Mutating a minibinder against a JAB domain-containing protein

The target is a JAB domain-containing protein.

Target sequence: MKKEKIGLLLNDNSIVFLDNISNKENSFEIDAKIFYKYLPKLKAIIHTHNESCEPSIIDEVNMIYWNVPWIITSKKCIKAYTISSFRVFEIDINSLISKELKDLLMKLL

Starting binder: MKKKEKLKKLEKIIAIKKKILAIFYTILVNLRKGKKKFKSKGNSDGKYIAKILEELIDYLENYLGKHLKSSYKVKEEIIALQ

The two are predicted to dock like this:
Amino acid sequence: MKKEKIGLLLNDNSIVFLDNISNKENSFEIDAKIFYKYLPKLKAIIHTHNESCEPSIIDEVNMIYWNVPWIITSKKCIKAYTISSFRVFEIDINSLISKELKDLLMKLL
Amino acid sequence: MKKKEKLKKLEKIIAIKKKILAIFYTILVNLRKGKKKFKSKGNSDGKYIAKILEELIDYLENYLGKHLKSSYKVKEEIIALQ
Repeated sequence: MKKEKIGLLLNDNSIVFLDNISNKENSFEIDAKIFYKYLPKLKAIIHTHNESCEPSIIDEVNMIYWNVPWIITSKKCIKAYTISSFRVFEIDINSLISKELKDLLMKLL
Repeated sequence: MKKKEKLKKLEKIIAIKKKILAIFYTILVNLRKGKKKFKSKGNSDGKYIAKILEELIDYLENYLGKHLKSSYKVKEEIIALQ
């Protein structure tokens, strides 16, 4: 996986995959108009990394900016995060997605 | 047409606010790392420096809180115009 992928997890547990217009590693940039369209229904953002499931500083800025939980996946891991008082906390991913969806994301990535 | 111009202005404003967030959040992260580093030295100089950094961290957290509230208001205007 060479280019990071972005998914919008909606409140109905569907996922909308978006084109990441940034080519920088550990960077995510998408058309903000698409974000604003889905923002009222947004449950979490799914973000792929090549190796680590730790957020970059840019990921953390985006977590704060969009104010939603984040799921970071790679071939080796899947982790979920939230932010409170400008600090990033890992949370139990099972609180956001079913076991079946978690297993599906691990296979597709 | 006037809605489209207002939306473009709001999108420029929110883009600037996101850049400001990125700058000051990066500073906050580095202040927290510095506080931890100096506090871990365990001597009086390290504790004194860590206290000064803690005061800067508190100030910056308050600023970022206000900045984020202002940014959410702009985002709500953008959503309303969609």

Nothing here is measured in the laboratory; all structures and binding effects are computational predictions.

The first variant puts Arg32→Gln and Gly65→Ala into the template, meaning the best binder so far. Binder Arg32 hydrogen-bonds to the backbone of target Ser85 and Phe86 and lies against the like-charged Arg87; binder Gly65 grazes Phe86. Does this variant bind more or less avidly?

Prediction: Less avidly. Gln32 only brushes this target loop, as does Ala65, although binder Glu61 gains contact with Phe86. Losing arginine's hold may matter, but the two mutations are not separated here.

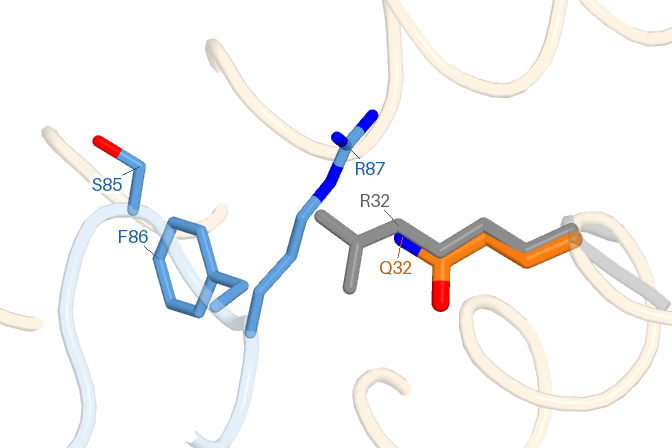
Arg32→Gln beside target Ser85, Phe86 and Arg87, with the old side chain gray, the new one orange and target residues blue. Here and below, any dashes link polar atoms that lie close in one sampled model; the description keeps to bonds found in a majority of the models.

What happens to binding with Arg32→Met and Ile79→Val? Arg32 holds the target loop, while Ile79, in the binder's second helix, touches target Leu39.

Prediction: Binding probably deteriorates. Met32 rests against target Arg87 without the hydrogen bonds, and Val79 meets target Tyr36, Leu39 and Pro40. Binder Tyr25 and Val29 also lose contacts, suggesting a loosened first helix, though either mutation could contribute.

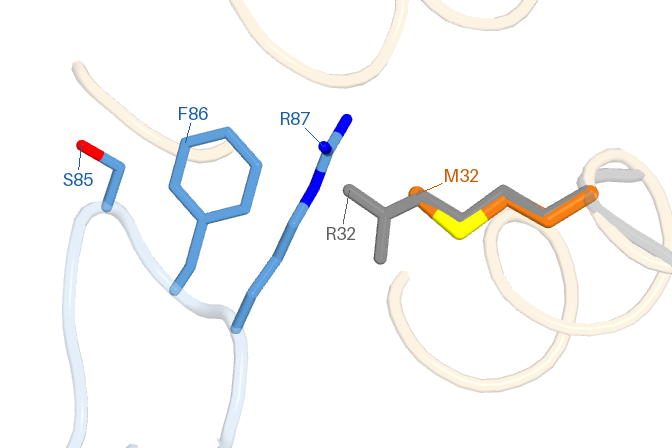
Arg32→Met beside target Ser85, Phe86 and Arg87.

Leu21, in the binder's first helix, nestles against target Val61, Ile64 and Tyr65. If you order the Leu21→Val variant, should you expect better or worse binding?

Prediction: Worse; binding drops. Valine only skims all three residues and is probably too small to fill this hydrophobic patch.

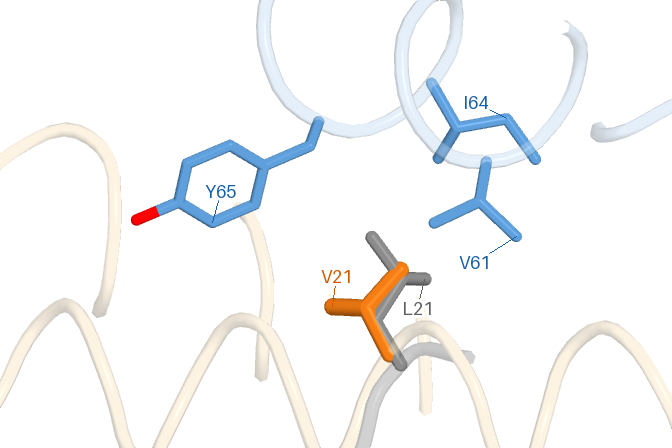
Leu21→Val beside target Val61, Ile64 and Tyr65.

True or false: Arg32→Gln alone, replacing the side chain bonded to the target loop, favors binding relative to the template.

Prediction: False; it strongly disfavors binding. Gln32 has no stable contact, binder Tyr25 and Leu28 leave target Phe86, and binder Val29 leaves target Ile57. This uncompensated loss of packing may explain the drop. The milder first result suggests that Gly65→Ala cushions it.

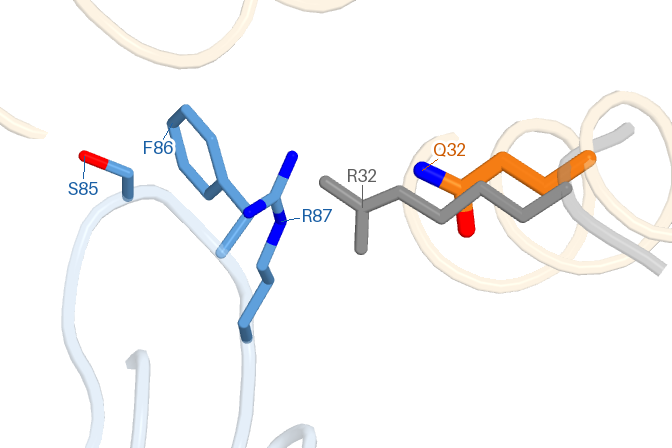
Arg32→Gln with target Ser85, Phe86 and Arg87.

Binder Ile14, in the first helix, leans on target Tyr65. Does binding get worse or better with Ile14→Ala?

Prediction: Better, most likely. The backbone of Ala14 hydrogen-bonds to Tyr65, perhaps because a smaller side chain lets the tyrosine approach. This variant becomes the template.

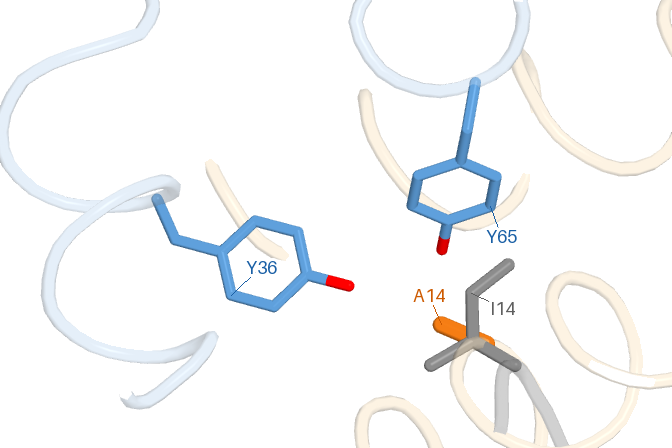
Ile14→Ala beside target Tyr36 and Tyr65.

Next come Ala14→Arg and Lys18→Glu. Ala14 bonds to target Tyr65, while Lys18 lies against that ring and hydrogen-bonds to target Asn62. Does the variant bind less or more avidly than the template?

Prediction: Less avidly. Both new residues touch Tyr65, and Arg14 hydrogen-bonds to target Tyr36, but the bonds to Tyr65 and Asn62 disappear. Renewed bulk at 14, the loss of lysine's donor group, or both may be responsible.

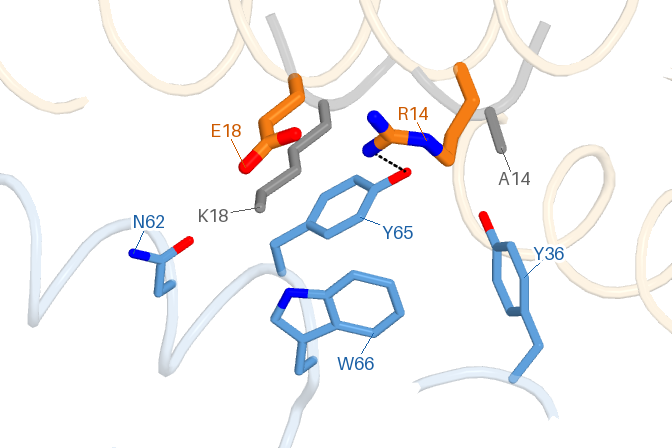
Ala14→Arg and Lys18→Glu beside target Tyr36, Asn62, Tyr65 and Trp66.

What happens when the binder carries Tyr25→His and Arg32→Leu? Tyr25 sits among target Ile57, Glu60, Val61, Ile64 and Phe86 and hydrogen-bonds to Glu60; Arg32 contacts target Phe86 and Arg87.

Prediction: Binding probably deteriorates sharply. The binder cannot be placed reliably, so its new contacts are unknown. Changing two well-connected residues plausibly removes too much support.

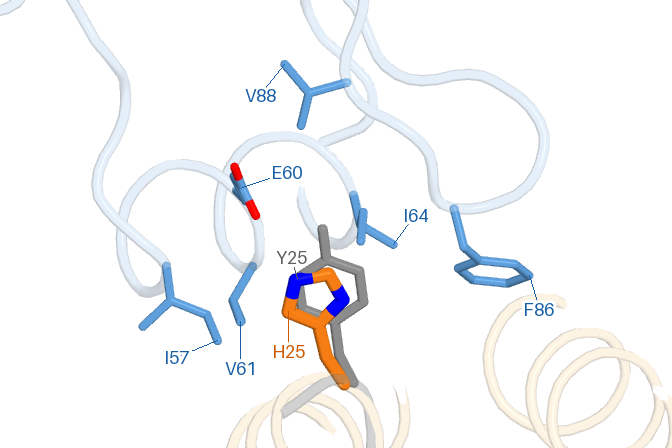
Tyr25→His, with the variant overlaid on the earlier design's pose, among target Ile57, Glu60, Val61, Ile64, Phe86 and Val88.

Binder Leu64, in the second helix, rests on target Phe86. Suppose you are considering ordering Leu64→Met: does it bind better or worse?

Prediction: Neither, it is about the same. Methionine keeps the Phe86 contact and seems an adequate hydrophobic substitute, although binder Thr26 leaves target Ile57. The template keeps leucine.

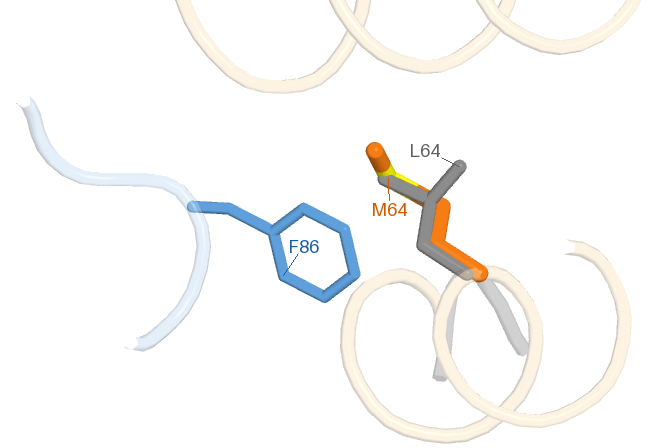
Leu64→Met beside target Phe86.

True or false: Leu21→Ile, at the position covering target Val61, Ile64 and Tyr65, favors binding.

Prediction: False; binding is essentially unaffected. Isoleucine retains only the Tyr65 contact. Unlike valine, it matches leucine's size, which may be enough. Leu21 stays.

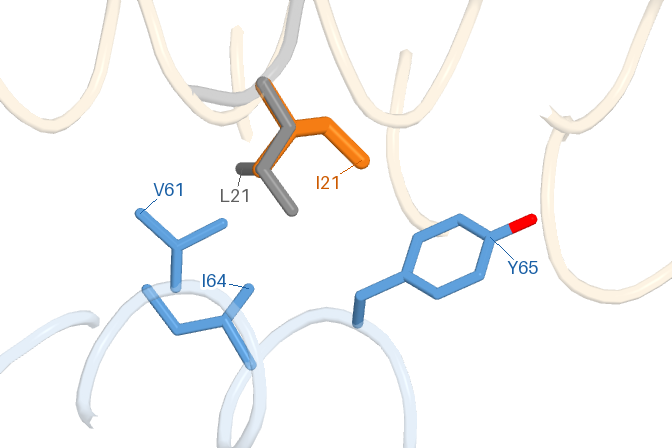
Leu21→Ile beside target Val61, Ile64 and Tyr65.

Does binding get worse or better with Glu11→Asp and Leu21→His? Glu11, in the first helix, touches target Lys33, and Leu21 covers the hydrophobic patch.

Prediction: Much worse, most likely. Asp11 merely grazes target Tyr36. His21 keeps leucine's partners and hydrogen-bonds to the backbone of target Val61, but binder Tyr25 and Leu28 lose packing. A polar ring may suit this greasy patch poorly, though its effect is not isolated.

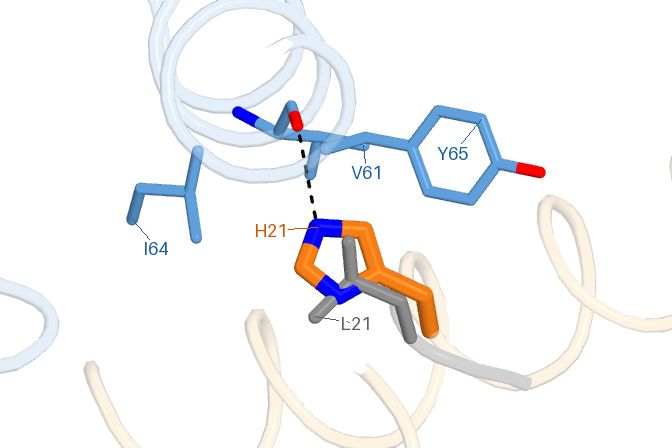
Leu21→His beside target Val61, Ile64 and Tyr65.

Tyr25→Pro replaces the ring that spans the target from Ile57 to Phe86 and bonds to Glu60. Does this variant bind less or more avidly?

Prediction: Far less avidly. No trustworthy bound arrangement emerges. Proline lacks tyrosine's aromatic surface and hydroxyl, and probably also distorts the first helix.

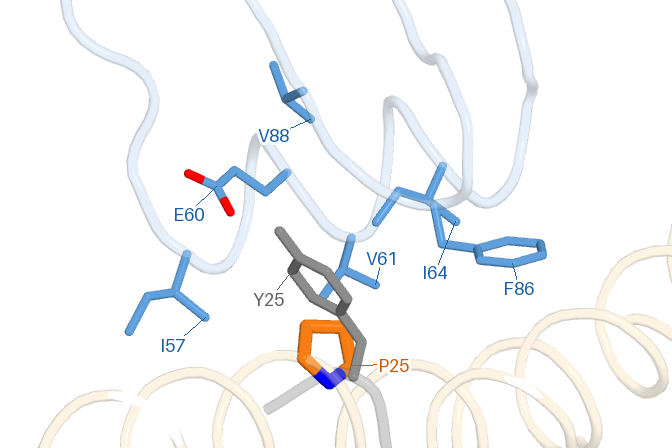
Tyr25→Pro among target Ile57, Glu60, Val61, Ile64, Phe86 and Val88.

What happens with Gly65→Asn and Lys75→His, both in the second helix? Gly65 scarcely reaches target Phe86. Lys75 lies against target Tyr36, Tyr65 and Trp66 and hydrogen-bonds to the Tyr65 backbone.

Prediction: Binding probably improves. Asn65 settles against Phe86, as does binder Arg32. His75 keeps lysine's contacts, reaches target Leu39 and hydrogen-bonds to Tyr36, while binder Tyr72 bonds to the backbone of target Ile64. Fuller packing at either site could explain the gain, and both mutations enter the template.

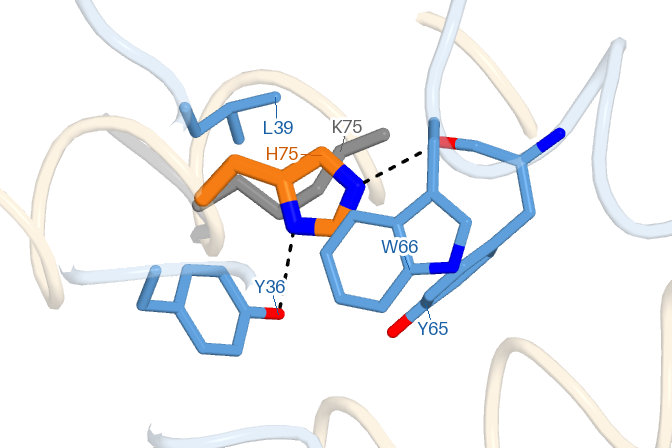
Lys75→His beside target Tyr36, Leu39, Tyr65 and Trp66.

Binder Ile79 now touches target Leu39 and Pro40. Would ordering Ile79→Glu get you a better or worse binder?

Prediction: Worse; binding drops. Glu79 finds no lasting contact, and the hydrogen bonds of binder His75 rearrange. A charged carboxylate is probably a poor partner for these nonpolar residues.

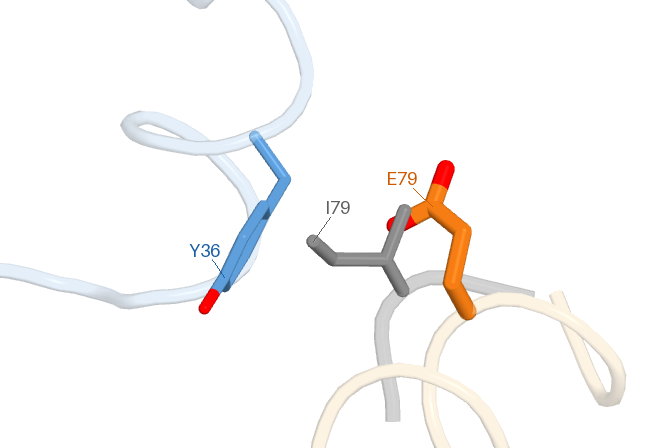
Ile79→Glu near target Tyr36, with the old binder overlaid on the new pose.

True or false: Glu61→Lys with Tyr72→Asn favors binding. In the second helix, Glu61 brushes target Phe86, while Tyr72 rests on target Asn67 and bonds to the backbone of target Ile64.

Prediction: False; the pair disfavors binding. Lys61 only skims target Ser85 and Phe86, Asn72 makes no stable contact, and binder His75 and Gln82 lose hydrogen bonds to the target backbone. Asparagine may be too short to replace tyrosine, though it is not tested alone.

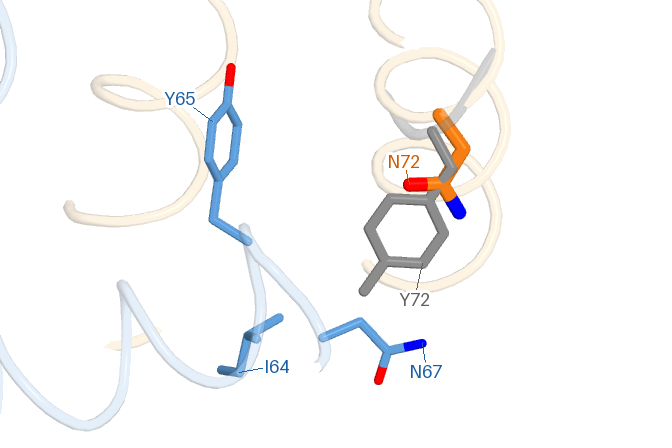
Tyr72→Asn beside target Ile64, Tyr65 and Asn67.

Is binding worse or better with Glu11→Ile and Glu61→Lys? Glu11 contacts target Lys33, and Glu61 lies at the edge of target Phe86.

Prediction: Most likely neither, so the template stands. Ile11 lightly touches target Ala32 and Lys33, and Lys61 again skims the loop. Both positions appear tolerant, which points toward Tyr72→Asn as the cause of the previous loss.

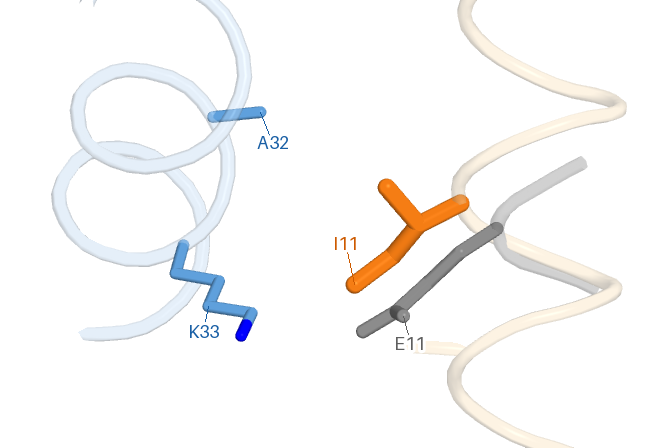
Glu11→Ile beside target Ala32 and Lys33.

Binder Arg32 now lies against target Phe86 and Arg87 and bonds to the loop's backbone. Does the Arg32→Phe variant bind less or more avidly?

Prediction: About equally avidly. Phe32 hardly reaches Arg87, and binder Tyr25 and Val29 lose contacts, but binder Glu61 gains packing against Phe86 and a salt bridge with Arg87. These gains may compensate, so arginine's hydrogen bonds do not seem indispensable. The template keeps Arg32.

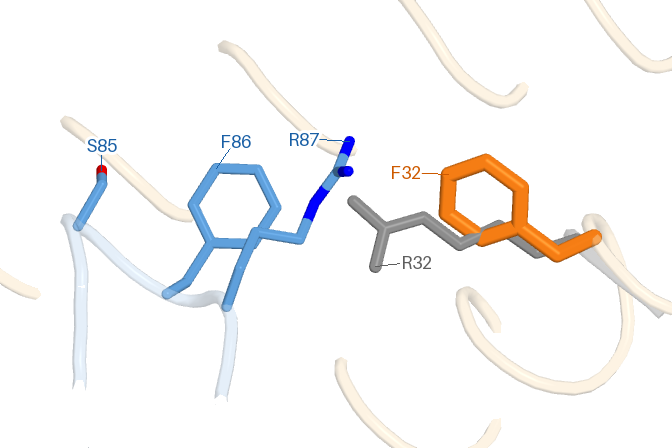
Arg32→Phe beside target Ser85, Phe86 and Arg87.

The best design overall carries Ile14→Ala, Gly65→Asn and Lys75→His. It is predicted to bind far better than the starting binder, with a confidently modelled interface.

Final binder: MKKKEKLKKLEKIAAIKKKILAIFYTILVNLRKGKKKFKSKGNSDGKYIAKILEELIDYLENYLNKHLKSSYKVHEEIIALQ

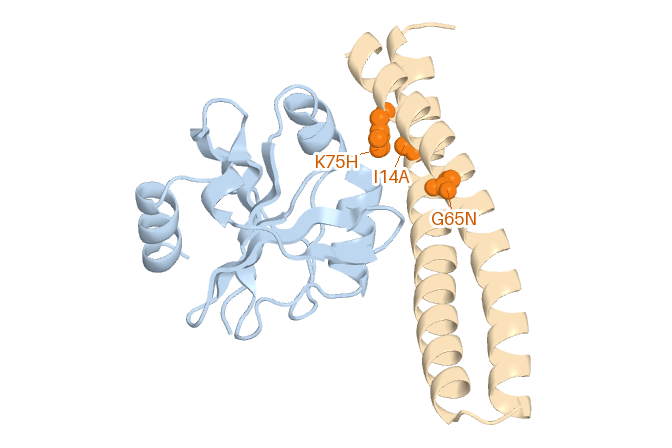
The final complex, with the target pale blue, the binder pale orange and the side chains that differ from the start as orange spheres.

On the binder's first helix, the predictions favor tyrosine at 25 and leucine or isoleucine at 21, facing the target's hydrophobic surface around Val61, Ile64 and Tyr65. They also favor a small residue at 14 and keeping Lys18 beside target Asn62. Arginine suits position 32 at the Phe86 loop, with phenylalanine comparable in the final design.

On the second helix, they favor leucine or methionine at 64, keeping Tyr72, and a nonpolar residue at 79. Asn65 and His75 are favored as a pair, the former against target Phe86 and the latter among target Tyr36, Tyr65 and Trp66. Binder positions 11 and 61 look more forgiving.

The predictions argue against valine at 21, proline at 25, glutamine at 32 and glutamate at 79. Paired mutations also cast doubt on histidine at 21 or 25, methionine or leucine at 32, asparagine at 72, and Arg14 with Glu18.